Tuning a minibinder against ribosomal protein bL9

The target is large ribosomal subunit protein bL9 from an Omnitrophica bacterium.

Target sequence: MRVILLKDVEKIGSMGDVVGVKDGYAANFLIPRKLAKRVTRKSVKFLDDEKKKTKLKLKRLKEKAEKQKENLENISCTLTMQASEDEKLFGTVTSQMIKEAYAKEGIELDKKQIQLKEHINKLGVYNIDIKLHPEVTANIKLWLVRK

Starting binder: GPPPNAANLSEEEREYFAVRIILFFERADDGGSLDEKVEELIRVFREKGFSESEVALYAFLLRNQ

Predicted starting complex, target first:
């Protein structure tokens, strides 16, 4: 009998494995304890259909992220901040400030998407990465200008 | 015996393996939050030998259903 393991089972395999086992072992131990589930012709067809759905979902998510990247890169992000006479900021740039600047342009971001790699404490222009998808990152210019 | 390793599988075999794992997490009703499910999914995929790029992609999929 072929079974899909629902948990790691010592000497048999890991969660997600399809293994051949003795019928009695599957029927009397693995299946009743919810450690495995019988593989059938119906479950193979089901898994093939689910694989196709997963590929389509991944494609749609990436396409959405690519459109968002275009939107972000077509808009300059400008922050007006108080600075000293030598152009040093009294505070630091935060992900929340960048999120709010884009929200004014109708673009909603999560702070976790905004990659602030360095402490920004002076006026100027900075390149900021915004991670939209594991394979899609927008590169925007952040303009820090005097209030 | 040594645990199965996704790195020794073809791309198609890894995709089937990944789908079985994703379906398990989608259907699990253990009362955990989405963040907890995603963290556990990441742990399982790493243990099974998926690449970091594959792990990131499947974690992103689960989070954005």
């Amino acid at each position: 009998m072929r079974v899909i393991l629902l948990k790691d089972v010592e000497k048999i395999g890991s969660m997600g494995d399809v293994v051949g086992v003795k019928d009695g072992y599957a029927a009397n131990f693995l299946i009743p304890r919810k450690l495995a589930k019988r593989v059938t012709r119906k479950s193979v067809k089901f898994l093939d259909d689910e694989k196709k759905k997963t590929k389509l979902k991944l494609k749609r998510l990436k396409e959405k992220a690519e459109k968002q990247k275009e939107n972000l890169e077509n808009i300059s992000c400008t922050l007006t901040m108080q600075a000293s006479e030598d152009e040093k900021l009294f505070g630091t740039v935060t992900s929340q400030m960048i999120k709010e600047a884009y929200a004014k342009e109708g673009i909603e971001l999560d702070k976790k998407q905004i990659q602030l790699k360095e402490h920004i404490n002076k006026l100027g222009v900075y390149n900021i990465d915004i991670k939209l998808h594991p394979e899609v990152t927008a590169n925007i210019k952040l303009w820090l200008v005097r209030k | 015996g040594p645990p199965p390793n996704a790195a020794n599988l073809s791309e198609e075999e890894r995709e089937y393996f990944a789908v079985r794992i994703i379906l398990f997490f989608e259907r699990a009703d253990d009362g955990g939050s989405l963040d907890e499910k995603v963290e556990e999914l990441i742990r399982v995929f790493r243990e099974k030998g998926f690449s970091e790029s594959e792990v990131a992609l499947y974690a992103f999929l689960l989070r954005n259903q």

All structures and binding effects here are computed predictions, not measurements.

Trial 1 makes the binder swaps Y16K, V19A and L61V. Y16 hydrogen bonds to target D48, V19 sits against target E50, K51 and T54, and binder L61 rests on target K57 and L58. Honestly, the mutant looks like a big step backward in predicted binding. It has no reliable placement on the target. Trimming two hydrophobic side chains while putting a lysine near target K51 could explain that.

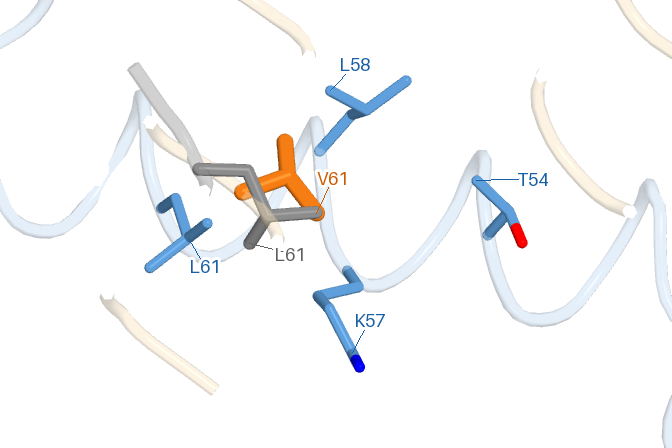
Binder L61V, old side chain gray and new one orange, with target T54, K57, L58 and L61 in blue. Each close-up shows one of several predicted models, with close polar atoms joined by dashes; only those that persist from model to model count as bonds in the text.

Trial 2 tries P4E, L23A and K48R. P4 grazes target D17, L23 lies against target F46 and E50, and K48 hydrogen bonds to the backbone of target M15. For predicted binding, the set is strongly detrimental. No convincing complex emerges, so lost leucine packing and a new acid near target D17 are only suspects.

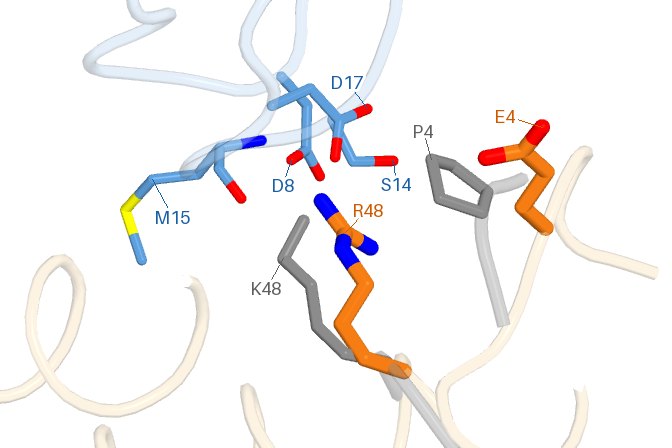
K48R and P4E overlaid on the earlier pose, with target D8, S14, M15 and D17.

Trial 3 combines P4E, E15V and F17L. E15 forms a salt bridge with target K55 and leans on target K51, while P4 and F17 only brush target D17 and G16, respectively. Judged against the current lead, these swaps confer about the same predicted binding, so the starting design stays. V15 lies along both lysines, binder E12 picks up the bridge to target K55, E4 sits near the like-charged target D17, and L17 makes no lasting contact. E12 may be covering for the missing acid.

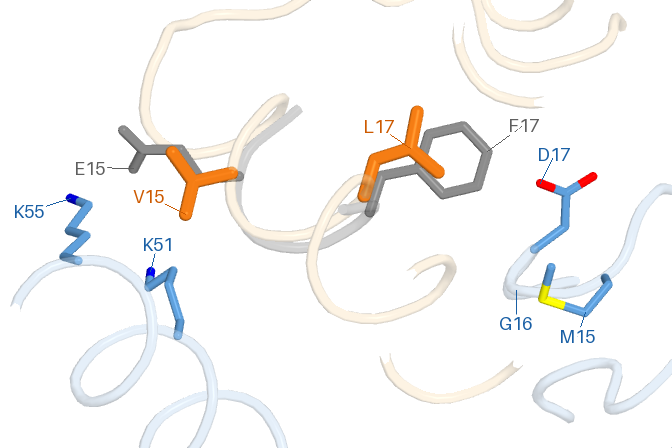
E15V and F17L with target M15, G16, D17, K51 and K55.

Trial 4 brings in E12K, K48L and A56D. E12 pairs with target K51, K48 bonds to the target M15 backbone, and A56 sits on target P134. Applied to this binder, the swaps are predicted to yield a much looser complex. Its geometry is uncertain, but each swap has a plausible cost: lysine faces lysine, a leucine side chain cannot donate a hydrogen bond, and aspartate meets a nonpolar ring.

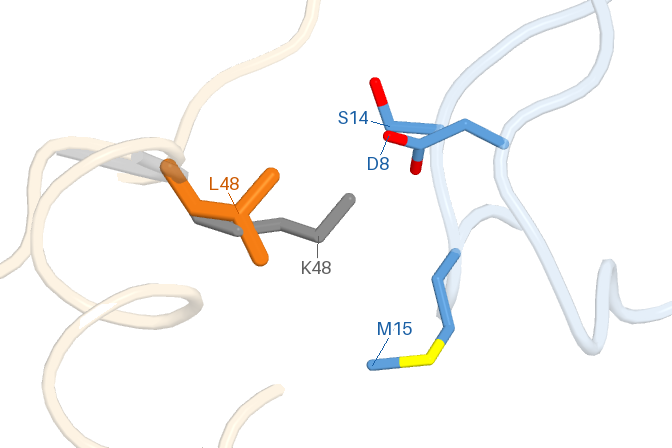
K48L overlaid on the earlier pose, with target D8, S14 and M15.

Trial 5 tests V19I, K48Q and A56H. V19 nestles among target E50, K51 and T54, K48 reaches the target M15 backbone, and A56 touches target P134. The predicted consequence is greatly weakened binding. The binder finds no dependable position, perhaps because two small side chains grow just as the lysine's charge disappears.

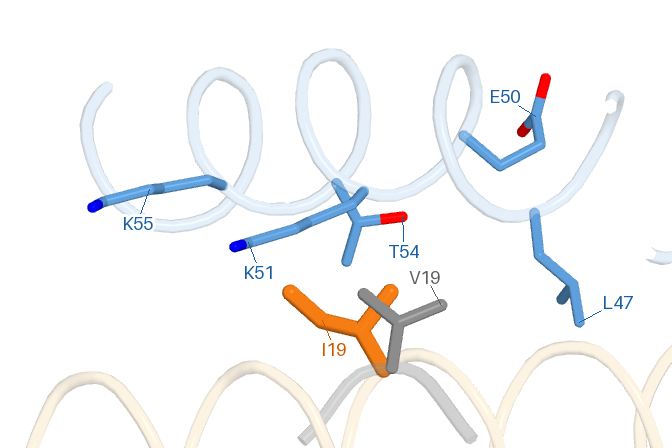
V19I with target L47, E50, K51, T54 and K55.

Trial 6 makes E12Q, E15K and F17L. The two glutamates pair with target K51 and K55, and F17 skims target G16. Adding these swaps should, by the prediction, make binding far weaker. There is no trustworthy structure to inspect. Since F17L was tolerated in trial 3, the likelier cause is removing both acids and facing the target's lysines with another lysine.

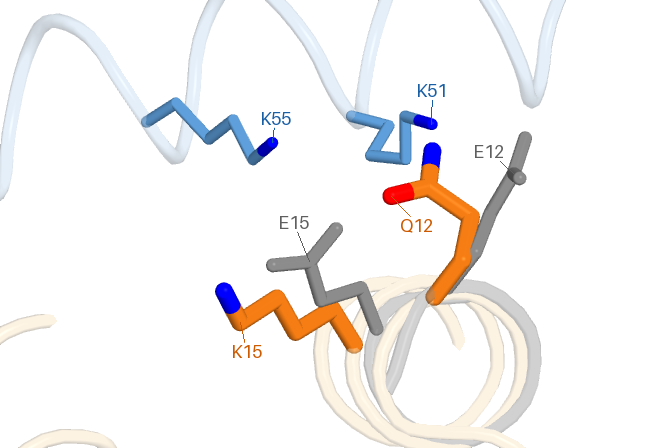
E15K and E12Q overlaid on the earlier pose, with target K51 and K55.

Trial 7 tries R27Y, K48R and F60W. R27 just reaches target F46, K48 bonds to the target M15 backbone, and F60 fits among target L61, L132, H133 and P134. Honestly, this mutant looks like a long step backward in the modelling. How it would dock is unresolved. Tryptophan may be too bulky for the phenylalanine's site, though nothing isolates that swap.

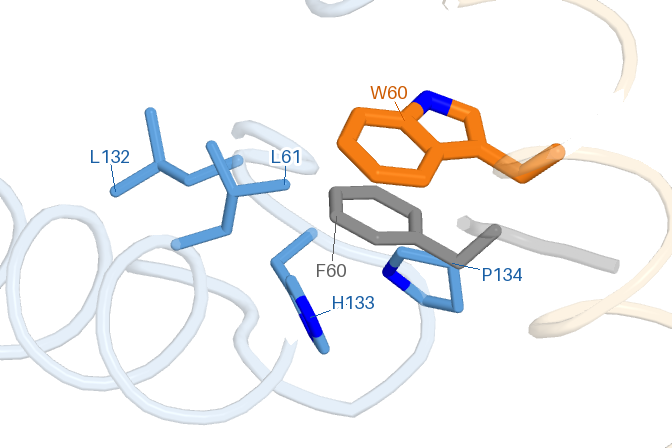
F60W with target L61, L132, H133 and P134.

Trial 8 combines F24Y, F25I and S53K. Both phenylalanines rest on target M15, while S53 has no regular partner. For predicted binding, the set is beneficial, and it becomes the current lead. Y24 now contacts target L6, I25 has no steady contact, and K53 forms a salt bridge with target E135. The new packing and charge pair may outweigh what is given up at target M15, but the credit cannot be divided.

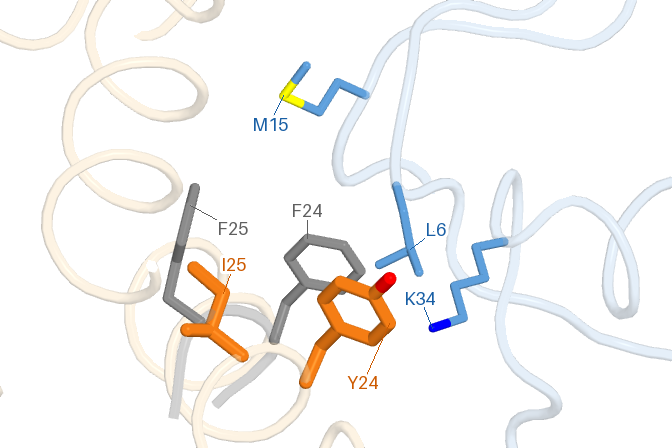
F24Y and F25I with target L6, M15 and K34.

Trial 9 puts P4L, V19L and F60M on that lead. P4 is now clear of the target, V19 meets target E50, K51 and T54, and F60 covers target L61 and L132 through P134. Judged against the current lead, the swaps confer sharply diminished predicted binding. L4 grazes target D17, L19 trades target T54 for L47, and M60 keeps only target H133, although binder L61 gains contact with target L61. Flexible methionine probably fills the site less well than a flat ring, and leucine may fit poorly at 19.

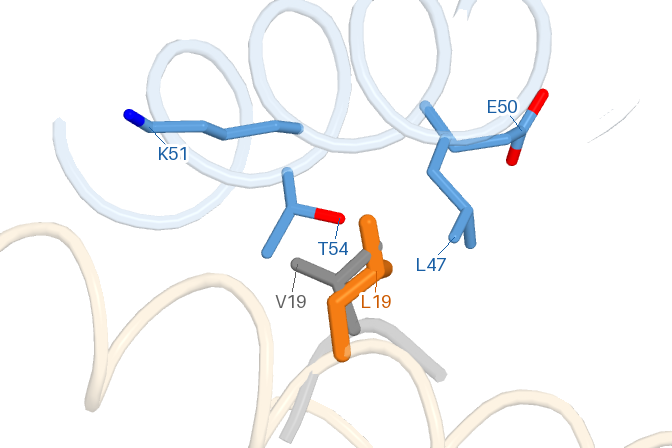
V19L with target L47, E50, K51 and T54.

Trial 10 tests E12G, V19I and V44I. E12 bridges to target K51, V19 lies on target E50, K51 and T54, and V44 touches target M15. Applied to this binder, they yield a looser predicted complex. Both isoleucines keep the valines' partners, but the salt bridge goes, and binder Y16 no longer rests on target K51. That points toward the glycine, which also tends to destabilize helices, without clearing the isoleucines.

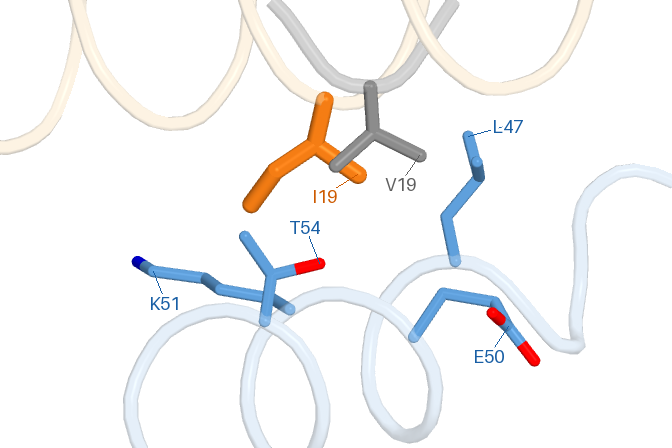
V19I with target L47, E50, K51 and T54.

Trial 11 makes R20M, F60V and L61S. R20 lies across target I4 and L47 and hydrogen bonds to the target G16 backbone. F60 occupies the patch around target H133, and binder L61 meets target K57 and L58. The computed consequence is severely weakened binding. No clear docking arrangement survives, plausibly because the binder's first helix loses a hydrogen bond while its third loses much of its hydrophobic face.

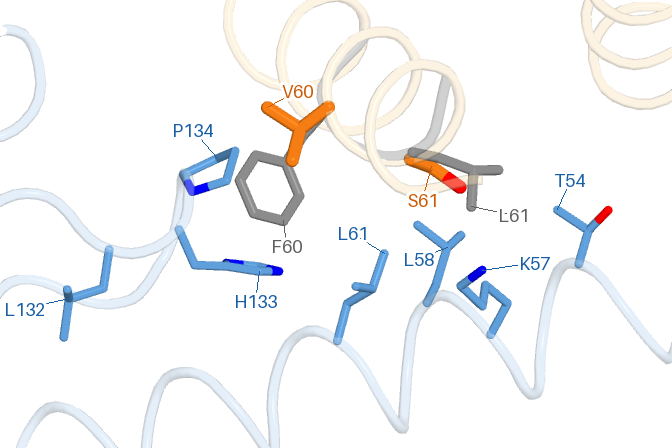
F60V and L61S overlaid on the earlier pose, with target T54, K57, L58, L61 and L132 through P134.

Trial 12 tries P3N, E15Y and R20V. P3 has no stable contact, E15 pairs with target K55, and R20 bonds to the target G16 backbone. Adding these swaps is expected to make binding much weaker. N3 stays unengaged, Y15 hydrogen bonds to the target K51 backbone, V20 still touches target I4 and L47, and binder Y24 reaches target K7. Apparently none of that replaces the lost salt bridge and the arginine's hydrogen bond.

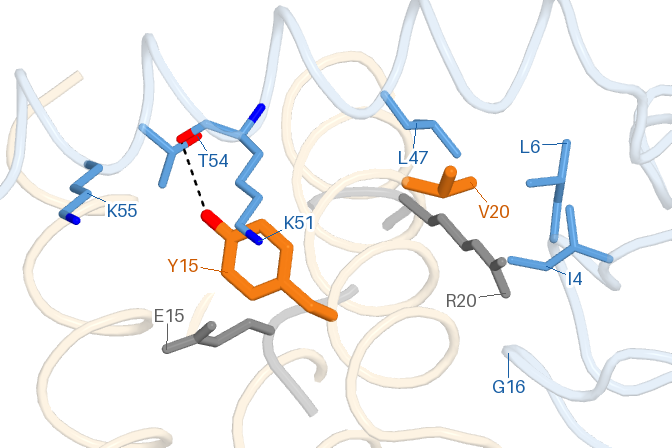
R20V and E15Y with target I4, L6, G16, L47, K51, T54 and K55.

Trial 13 combines E15N, F17M and R27Y. E15 engages target K51 and K55, F17 in this lead rests on target M15 and G16, and R27 brushes target F46. Honestly, the mutant looks like a major setback for predicted binding. N15 hardly reaches target K51, M17 and Y27 have no lasting partners, and binder R20 shifts its packing from target L47 to G16. Several losses along one helix probably add up.

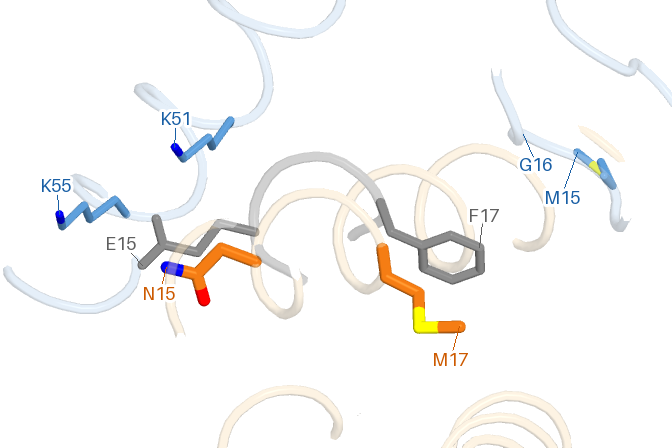
E15N and F17M with target M15, G16, K51 and K55.

Trial 14 tests L23F, Y24M and D30L. L23 touches target E50, Y24 touches target L6, and D30 has no regular contact. For predicted binding, the set is roughly neutral, and it is not kept. F23 meets target F46 and L47, M24 spreads over target I4, L6 and M15, and L30 skims target K7. Binder I25 gains target M15 while F17 loses target G16. The contacts don't explain why the extra packing brings no benefit.

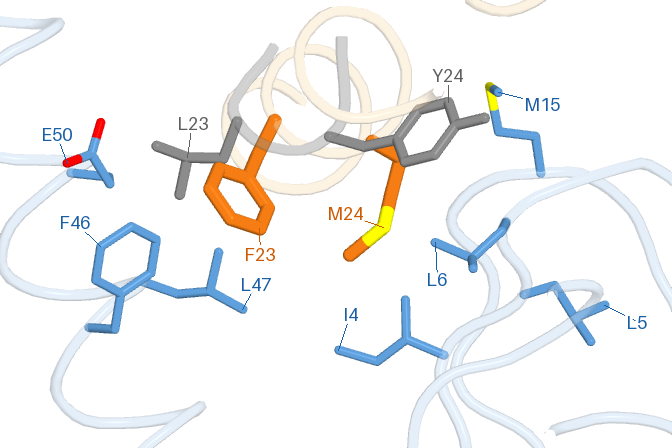
Y24M and L23F with target I4, L5, L6, M15, F46, L47 and E50.

Trial 15 makes R20N, R27K and K48Q. R20 and K48 hydrogen bond to the target backbone at G16 and M15, respectively, and R27 grazes target F46. Judged against the current lead, the swaps confer greatly diminished binding in the prediction. N20 keeps only target L47, K27 disengages, and Q48 just brushes target D8, while binder Y24 picks up target K7. Both backbone bonds vanish, likely because the shorter amides cannot reach.

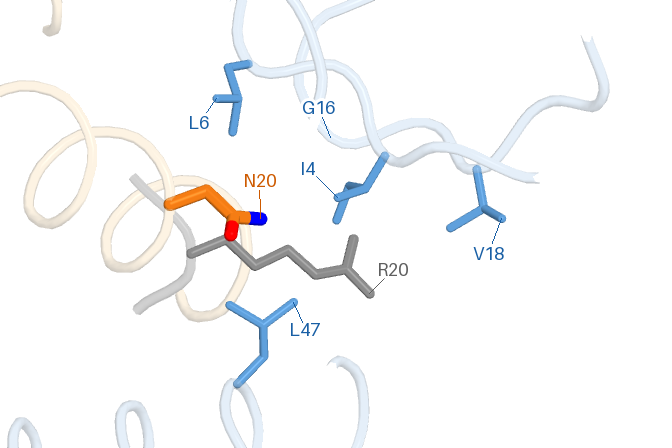
R20N with target I4, L6, G16, V18 and L47.

Trial 16 tries E12D, Y24I and K48R. E12 pairs with target K51, Y24 lies on target L6, and K48 bonds to the target M15 backbone. Applied to this binder, the swaps yield a tighter predicted complex, which becomes the current lead. D12 keeps the salt bridge, I24 touches both target L6 and M15, and R48 retains the backbone bond while adding a bridge to target D17. The extra charge pair and hydrophobic contact may both help. This also suggests that K48R's companions, or the earlier background, caused the losses in trials 2 and 7.

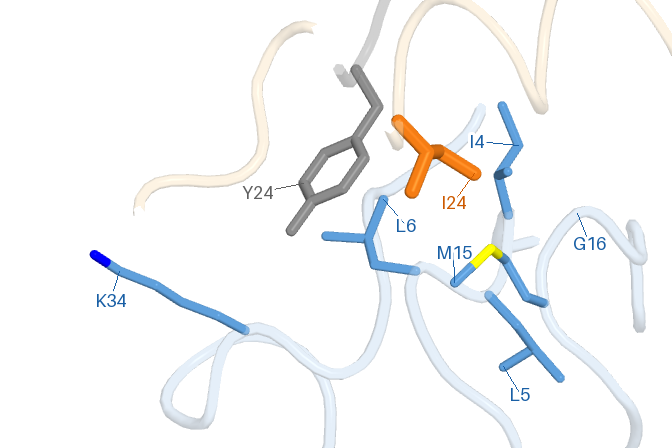
Y24I with target I4, L5, L6, M15, G16 and K34.

Trial 17 puts V19P, I24L and N64M on the new lead. V19 sits against target E50, K51 and T54, I24 covers target L6 and M15, and N64 touches target L61 and makes a backbone hydrogen bond to target K57. The predicted consequence is drastically weakened binding. The binder has no credible placement. Proline is the main suspect, since it lacks the amide hydrogen a helix needs.

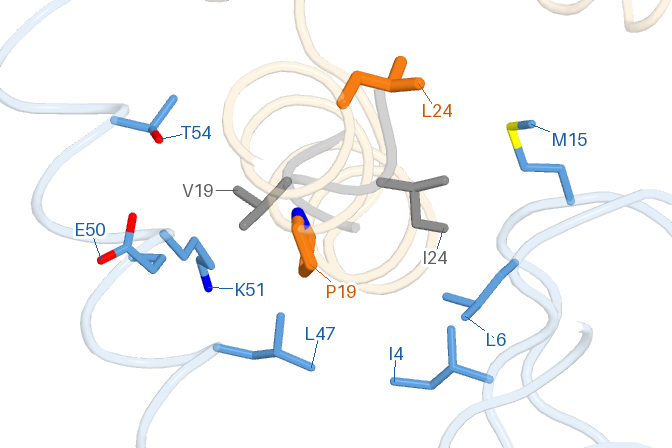
I24L and V19P overlaid on the earlier pose, with target I4, L6, M15, L47, E50, K51 and T54.

Trial 18 combines D12S, V19S and L23A. D12 bridges to target K51, V19 contacts target E50, K51 and T54, and L23 leans on target E50. Adding these swaps should make modelled binding far weaker. S12 manages a hydrogen bond to target K51, S19 touches only that lysine, and A23 scarcely reaches target E50. Binder E15, R20 and A56 also lose packing, suggesting that smaller side chains here unsettle the wider interface.

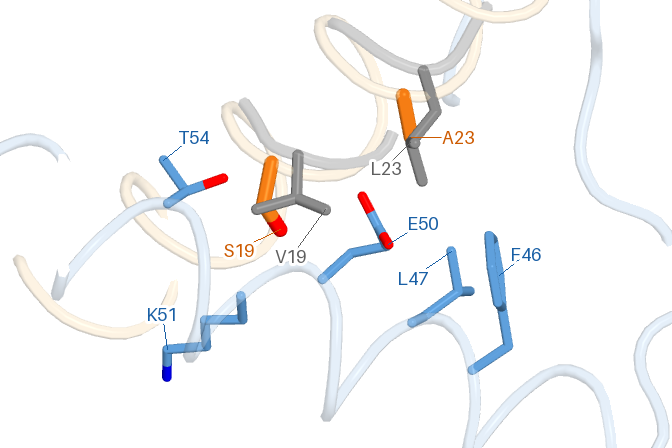
V19S and L23A with target F46, L47, E50, K51 and T54.

Trial 19 tests E40M, K53R and L57I. E40 grazes target M15, K53 now only skims target E135, and L57 rests on target P134 and E135. Honestly, the mutant looks like a wash in the prediction, so the current lead stays. M40 remains peripheral, R53 bridges to target E135, I57 trades target P134 for L58, and binder D29 pairs with target K34. Salt bridges at the rim may be worth little when water competes for them.

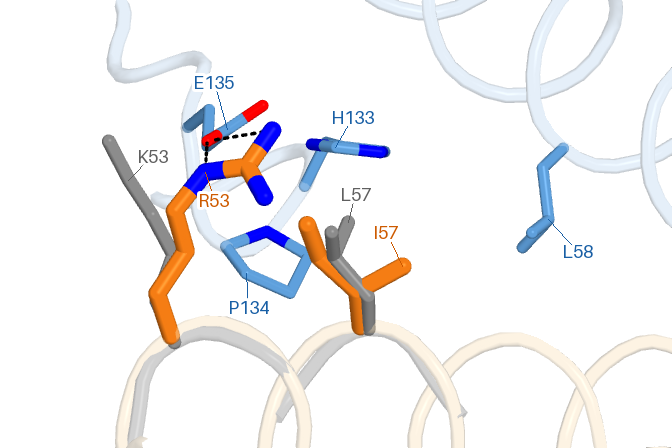
L57I and K53R with target L58, H133, P134 and E135.

The best design overall comes from trial 16. It carries E12D, F24I, F25I, K48R and S53K relative to the start, and is predicted to bind far better, with a confidently modelled interface.

Final binder: GPPPNAANLSEDEREYFAVRIILIIERADDGGSLDEKVEELIRVFRERGFSEKEVALYAFLLRNQ

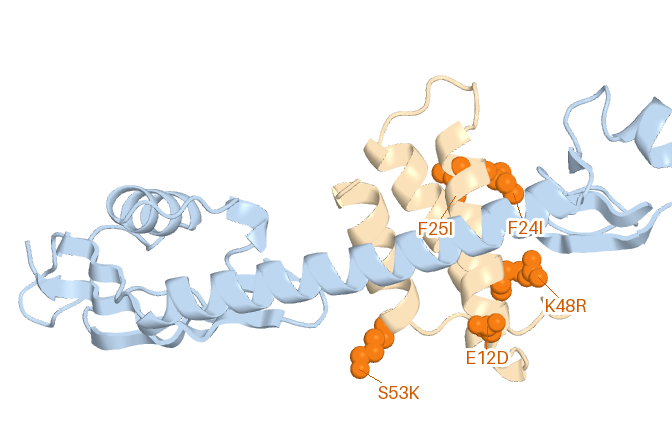
The final complex, target pale blue and binder pale orange, with side chains that differ from the start as orange spheres.

Because every trial changes several residues, the lessons for single positions are inferences. The predictions favor acids at binder positions 12 and 15, facing target K51 and K55, although valine at 15 is tolerated when E12 serves both lysines. They also favor long, positively charged hydrogen bond donors at 20 and 48. Arginine suits both, reaching the target backbone at G16 and M15 and, from 48, pairing with target D17.

For packing, the predictions favor keeping binder Y16 and V19 against the target helix around K51, a large hydrophobic residue at 23, and isoleucine at 24 over target L6 and M15. On the binder's third helix, they favor small A56 on target P134, the F60 ring beside target H133, and L61 against target K57 and L58. They argue against positive charge opposite the target's K51 and K55, shorter neutral residues at 20 or 48, shrinking the core hydrophobic side chains, and glycine or proline in the binder's first helix.